User: The target is very short patch repair endonuclease: MADRLTPEQRRLNMSRIRCRDTKPEFAVRRALHSMGFRYRLHVGDLPGRPDLVLPKWRCVVQVHGCFWHGHGCALFRWPATRQEFWREKIAGNVRRDRRNEAELMERGWRLVTVWECALKGRLRLHEDEFRAALAESVRSAQSQCEISSRPEPPPYEA
The starting nanobody, numbered sequentially along its chain, is: QVQLVESGGGLVQAGGSLRLSCAASESTFSYYYMGWFRQAPGPEREFVATISYNGRTTYYRNSVKGRFTISRDNAKNTVYLQMNNMKPEDTAVYYCAAGFSARNARPESYPYWGQGTQVTVSS

Predicted starting complex, target first:
Amino acid sequence: MADRLTPEQRRLNMSRIRCRDTKPEFAVRRALHSMGFRYRLHVGDLPGRPDLVLPKWRCVVQVHGCFWHGHGCALFRWPATRQEFWREKIAGNVRRDRRNEAELMERGWRLVTVWECALKGRLRLHEDEFRAALAESVRSAQSQCEISSRPEPPPYEA
Amino acid sequence: QVQLVESGGGLVQAGGSLRLSCAASESTFSYYYMGWFRQAPGPEREFVATISYNGRTTYYRNSVKGRFTISRDNAKNTVYLQMNNMKPEDTAVYYCAAGFSARNARPESYPYWGQGTQVTVSS
């Protein structure tokens, strides 16, 4: 039984977007492709080696796991054990992220960060909301944009 | 470790204004998202406002939107909360917090906290 993914170049752009894989980076690739945006993968000469580069828009798109990058969202929980180790580990990742982001923008790139929580969990964006946010961010004049889940309402303001 | 010290609390009449400051001891202050939380008598600290590390993104609880403004001065390692048109329900201990992201402003997401400053709004 042969189950074929797209040819190698299209596989880099399409095969991991197919219905059986829901990882956030693949969802971002699928959304960009479906909306006609051209992008390149894993450009190694840029700070932080961003996941996606859109040269026409002078824009990089990075996809961040919420725990690993310290995102204060519904998906983030501090581990119950080894709290000092995890605090320092996450803080180090955040410092590296800030340094890489600053250098990218200093080189004239616009930055779009897609957080895992935008695509997973109970507060995730609907697919059309995500596609709209992504397109708006890529086309934006702003140097830095973030796409994350719907906000968790404060209890007092229910 | 980040040390945070709030100042500027006190008594103010309803409709009045007050400005809180929070000074940070850490030279990497510009790497942190900063937030203001408050606690009235009762069990929970509630989100008030947060600001991204570069100052470009802010979030506010709905009941303070348009009345409160969060800002930061990274050269002075200080975050501010300008509170205008204050109401008795704003009475609380206000806390400064530092973390890695301003999203969904849950208190448990913030590893670093100040000691708090009392704000009282009289009618």
């Amino acid at each position: 039984m042969a189950d074929r993914l797209t040819p190698e170049q299209r596989r880099l752009n399409m095969s991991r977007i197919r219905c059986r894989d829901t990882k956030p980076e693949f969802a971002v690739r699928r959304a960009l492709h479906s909306m006609g945006f051209r992008y390149r993968l894993h450009v190694g000469d840029l700070p932080g080696r961003p996941d996606l580069v859109l040269p026409k828009w002078r824009c990089v798109v990075q996809v961040h796991g919420c725990f690993w990058h310290g995102h204060g969202c519904a998906l983030f929980r501090w581990p119950a054990t080894r709290q000092e180790f995890w605090r320092e580990k996450i803080a180090g990742n955040v410092r590296r992220d800030r340094r890489n982001e600053a250098e990218l923008m200093e080189r004239g790139w616009r930055l779009v960060t897609v957080w895992e929580c935008a695509l997973k969990g109970r507060l995730r964006l609907h697919e059309d909301e995500f596609r709209a946010a992504l397109a708006e961010s890529v086309r934006s004049a702003q140097s830095q944009c973030e796409i994350s889940s719907r906000p968790e309402p404060p209890p007092y303001e229910a | 470790q980040v040390q945070l010290v709030e100042s500027g609390g006190g008594l103010v009449q309803a409709g009045g204004s007050l400005r809180l400051s929070c000074a940070a001891s850490e030279s990497t202050f510009s790497y942190y998202y900063m937030g203001w939380f408050r606690q009235a008598p009762g069990p929970e600290r509630e989100f008030v406002a947060t600001i991204s590390y570069n100052g470009r993104t802010t979030y506010y609880r709905n009941s303070v939107k348009g009345r409160f403004t969060i800002s930061r001065d990274n050269a002075k390692n200080t975050v501010y909360l300008q509170m205008n048109n204050m109401k008795p329900e704003d009475t609380a201990v206000y806390y400064c917090a530092a973390g890695f992201s301003a999203r969904n402003a849950r208190p448990e997401s913030y590893p670093y906290w100040g000691q708090g400053t009392q704000v009282t709004v009289s009618s």

Expert: All structures and effects on binding discussed here come from a computer model, not from measurement.

User: What does Y33F/R106K do?

Expert: Predicted binding is essentially unchanged, so the starting sequence remains the reference. The model cannot place the starting nanobody reliably, which leaves no old contacts to compare. In the variant, F33 in CDR1 only grazes target R98, while K106 in CDR3 forms a salt bridge with target E152.

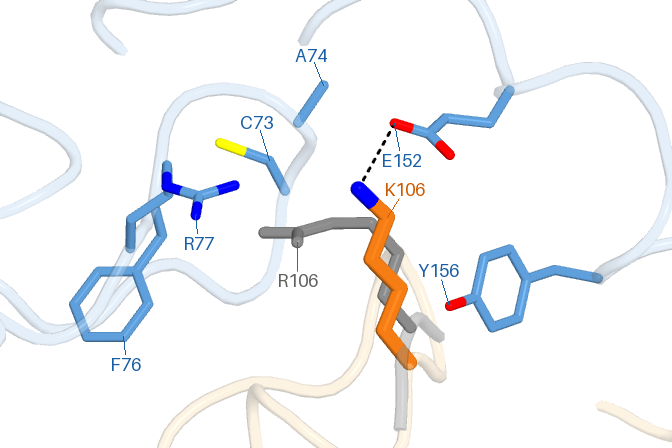
R106K is shown near target F76, R77 and E152, with the old side chain gray, the new one orange and target residues blue. In every panel, a dashed line is a polar contact in that particular model; the text goes by what most predictions agree on, which may be fewer bonds.

User: What about Y53F/R103Y?

Expert: This pair is predicted to weaken binding and is dropped. It removes a hydroxyl in CDR2 and trades a positive charge for a ring in CDR3. Neither design has a dependable pose, so contacts cannot explain the loss.

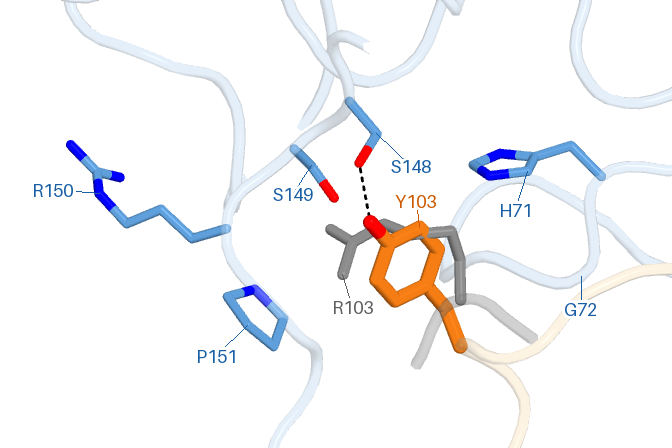
R103Y is shown beside target H71, G72 and S148 through P151.

User: How does N104L/R106V fare?

Expert: Weaker binding is predicted, and the reference stays. Two polar CDR3 side chains become hydrophobic and lose their ability to hydrogen bond, but with both poses uncertain, the cause is unclear.

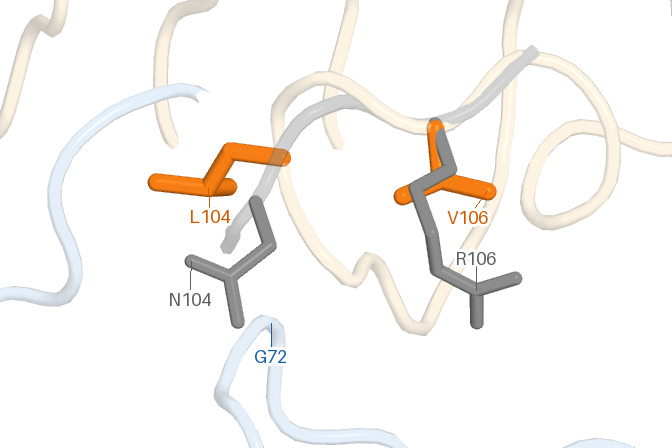
N104L/R106V is shown near target G72, with the old binder overlaid on the new pose.

User: And R103M?

Expert: It leaves predicted binding about the same and is not kept. The pose remains unresolved, though the result hints that the charge at binder position 103 is dispensable.

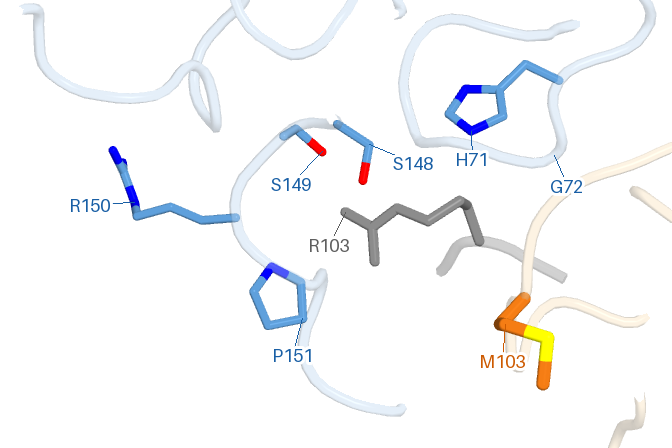
R103M is shown with target H71, G72 and S148 through P151.

User: What happens with S101N?

Expert: This mutation is predicted to strengthen binding greatly, and the variant becomes the reference. The nanobody now has a well-defined pose. N101, in CDR3, hydrogen bonds to the backbone of target H69 and to target R98, and rests against target H71 and W115. Its own backbone pairs with that of target G70 and G72. Asparagine reaches farther than serine and its amide both donates and accepts hydrogen bonds, which probably suits this loop's exposed backbone.

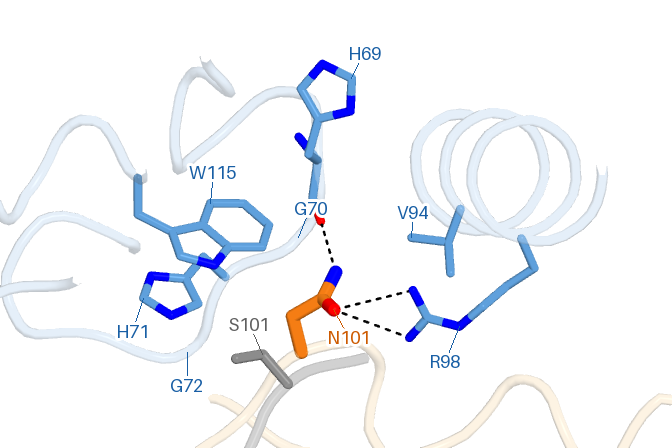
S101N is shown among target H69 through G72, R98 and W115.

User: What is the effect of Y53N?

Expert: The model predicts weaker binding, so Y53 stays. This CDR2 tyrosine lies against target R98 and hydrogen bonds to target Q144. Asparagine still touches R98 but loses the Q144 bond, presumably because it is too short. A new contact between binder R103 and target S148 does not compensate.

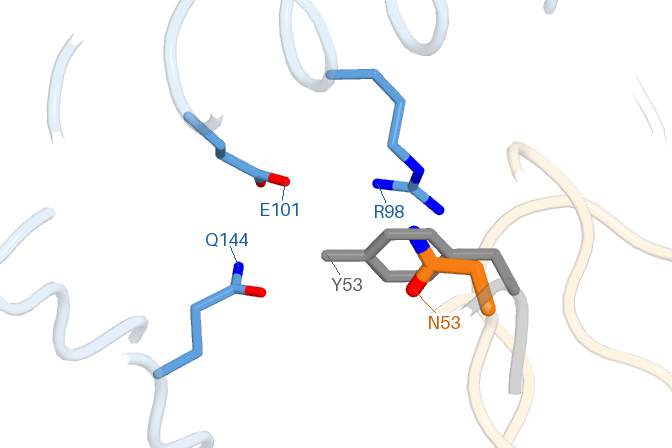
Y53N is shown with target R98, E101 and Q144.

User: Does Y33H make a difference?

Expert: Hardly any in predicted binding, and the reference stands. Binder Y33 only brushes target R98 and E146, and histidine brushes just R98. A backbone hydrogen bond between binder E108 and target W78 also disappears, at no evident cost. Position 33 appears peripheral.

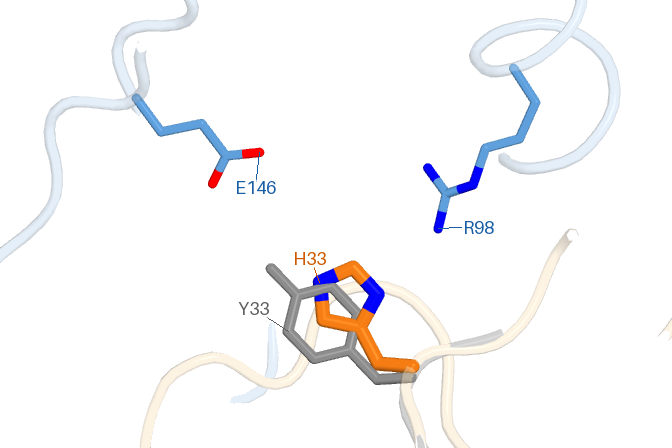
Y33H is shown near target R98 and E146.

User: What about P111W?

Expert: It is predicted to weaken binding and is discarded. In CDR3, P111 sits against target W78 and R87. Tryptophan touches target W78, I90 and A91 and makes a backbone hydrogen bond to R87. However, binder F100 loses its packing on W78 and I90 and its backbone hydrogen bond to target R98. The large ring seems to compete for a hydrophobic patch that F100 already fills.

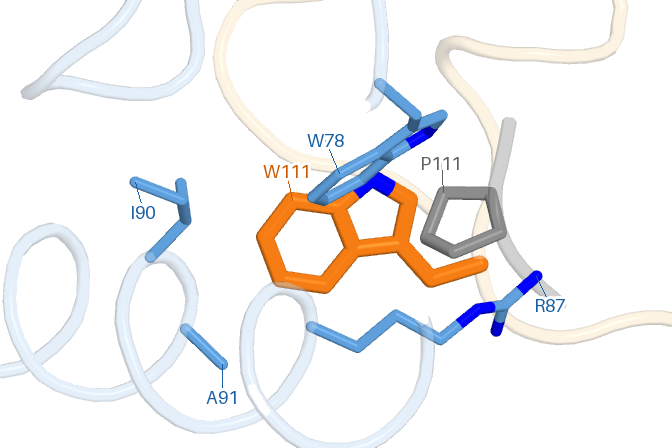
P111W is shown with target W78, R87, I90 and A91.

User: How does S109Y turn out?

Expert: Predicted binding strengthens, making this the new reference. The CDR3 serine offers only a backbone hydrogen bond to target W78. Tyrosine keeps it, lies against target G72, C73 and F76, and hydrogen bonds to target E152 and the C73 backbone. A ring with a polar tip plausibly suits this mixed surface. Binder R106 also trades its hydrogen bond from the backbone of C73 to that of target P153 and is no longer close to the like charge of target R77, which may help.

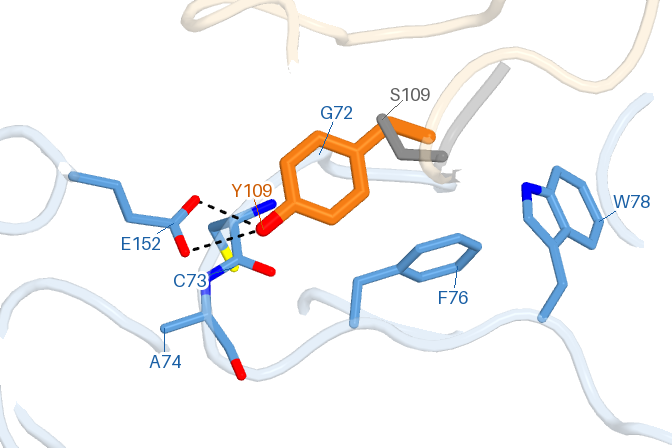
S109Y is shown among target G72, C73, F76, W78 and E152.

User: What does T28D/Y31V do?

Expert: Together these CDR1 mutations are predicted to strengthen binding, and both join the reference. T28 scarcely reaches target R95, whereas aspartate packs against it and forms a salt bridge. Y31 lies on target R95 and R98; the smaller valine lies on V94 and R95 and keeps the backbone hydrogen bond to R98. Binder Y109 and Y112 also gain packing on target E152 and R87, respectively. An acid beside this arginine-rich helix makes chemical sense, but the credit cannot be divided between the mutations.

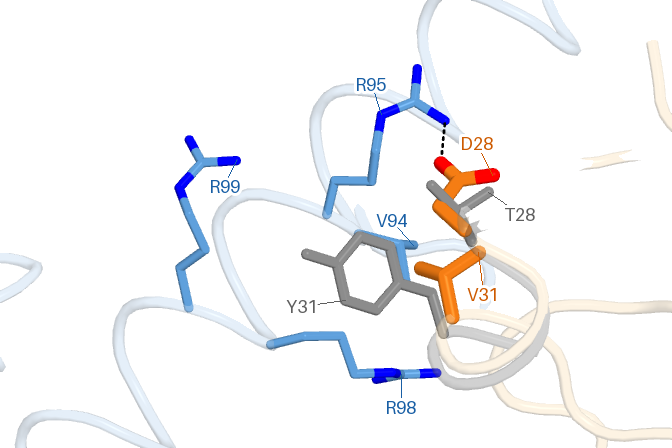
T28D/Y31V is shown with target V94, R95, R98 and R99.

User: And P111S/Y112P?

Expert: Binding is expected to weaken, so neither is kept. Serine retains the contact with target W78 and the backbone hydrogen bond to target R87, but exchanges proline's packing on R87 for a hydrogen bond. P112 touches R87, as the tyrosine does. Binder F100 gains contact with target G70, while binder E26 comes near the like charge of target E88. That repulsion, or the effect of moving a rigid proline along CDR3, could explain the loss.

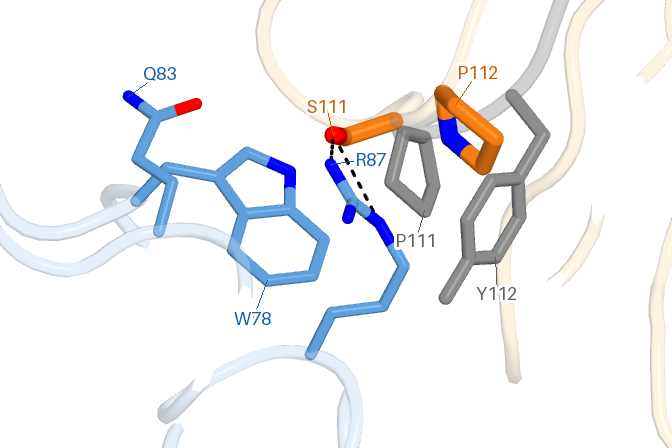
P111S/Y112P is shown near target W78, Q83 and R87.

User: What about M34L?

Expert: The prediction is for no real change, and M34 stays. Neither methionine nor leucine at this CDR1 position makes a lasting contact with the target.

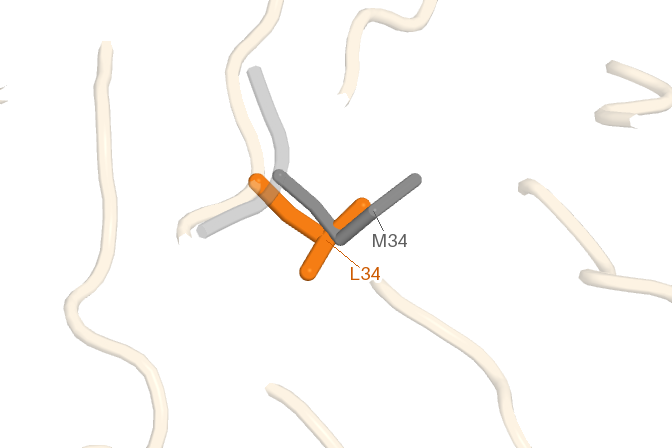
M34L is shown with no target residue close enough to draw.

User: How does A102T/R103L compare?

Expert: It is predicted to strengthen binding and becomes the reference. The contacts do not explain why. In CDR3, T102 only skims target G72, as alanine does, and L103 gives up arginine's hydrogen bond to target S148 without a stable replacement. Binder F100 also loses its backbone hydrogen bond to target R98, and binder R106 its packing on target E152. An effect on loop shape is possible, but speculative.

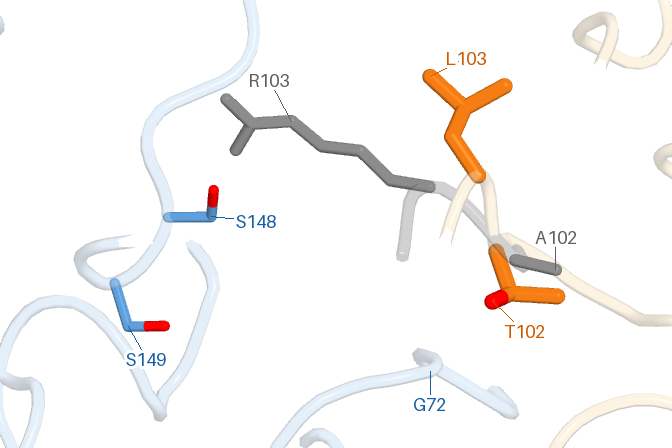
A102T/R103L is shown near target G72, S148 and S149.

User: What happens with V31Y/N101S?

Expert: Restoring these two starting residues is predicted to weaken binding sharply, and the reference is unchanged. Y31 packs on target R95 and R98 instead of V94 and R95. S101 keeps most of asparagine's contacts but lacks the hydrogen bond to the backbone of target H69. Binder Y109 also loses its backbone bond to target W78. New hydrogen bonds from binder Y33, Y53 and F100 to target E146, E101 and R98, respectively, do not make up the difference. Given the large effect of S101N alone, losing the asparagine is the likelier cause, though position 31 may contribute.

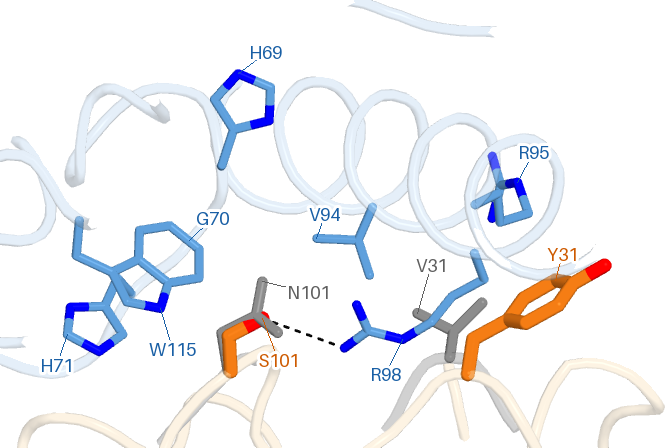
V31Y/N101S is shown with target H69 through H71, V94, R95, R98 and W115.

User: What about N104Y/P111W?

Expert: A large drop in binding is predicted, so the variant is set aside. Binder N104 hydrogen bonds to target E152 and the G72 backbone. Tyrosine instead lies along target P151 through P154 and bonds to the E152 backbone. W111 packs on target W78, R87 and I90 but lacks proline's backbone bond to R87. Binder F100 again loses W78 and I90, and binder Y109 loses target F76. The crowding seen with P111W alone seems to recur, and losing the N104 hydrogen bonds may add to it.

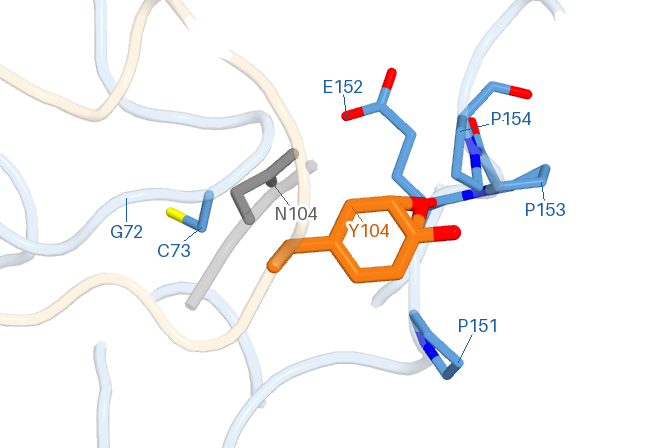
N104Y is shown with target G72, C73 and P151 through P154.

User: Which design is best overall, and what does this target want?

Expert: The best carries T28D/Y31V/S101N/A102T/R103L/S109Y, with a confidently modelled interface and much stronger predicted binding than the start.

Its sequence is: QVQLVESGGGLVQAGGSLRLSCAASESDFSVYYMGWFRQAPGPEREFVATISYNGRTTYYRNSVKGRFTISRDNAKNTVYLQMNNMKPEDTAVYYCAAGFNTLNARPEYYPYWGQGTQVTVSS

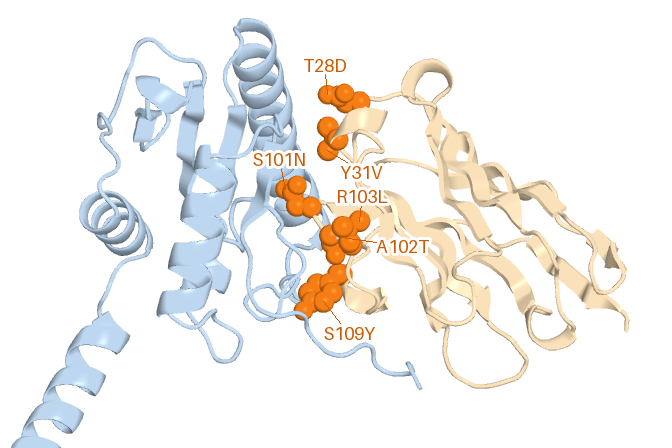
The final complex is shown with the target pale blue, the binder pale orange and the mutated side chains as orange spheres.

The predictions favor an interface built around CDR3. The clearest preferences are for asparagine at 101, bonding to the target loop from H69 to G72, and tyrosine at 109, combining packing with hydrogen bonds to target C73 and E152. Aromatic F100 covers the target's hydrophobic W78, I90, A91 and V94, with compact P111 nearby and Y112 on target R87. Polar N104 and positive R106 engage target E152.

Outside CDR3, the predictions favor acidic D28 together with small, hydrophobic V31 against target R95, and a tyrosine at 53 that reaches target Q144. Binder R56 and framework N62 hydrogen bond to target S143 and E157, respectively, though no variant tests them. Binder positions 33 and 34 tolerate the mutations tried, and 103 does not need its charge.

The predictions argue against shortening Y53, returning to serine at 101, or placing a bulky residue at 111, where added contacts appear to come at the expense of F100. Replacing N104 with leucine or tyrosine, or shifting the proline from 111 to 112, also looks unfavorable, although that evidence comes only from paired mutations.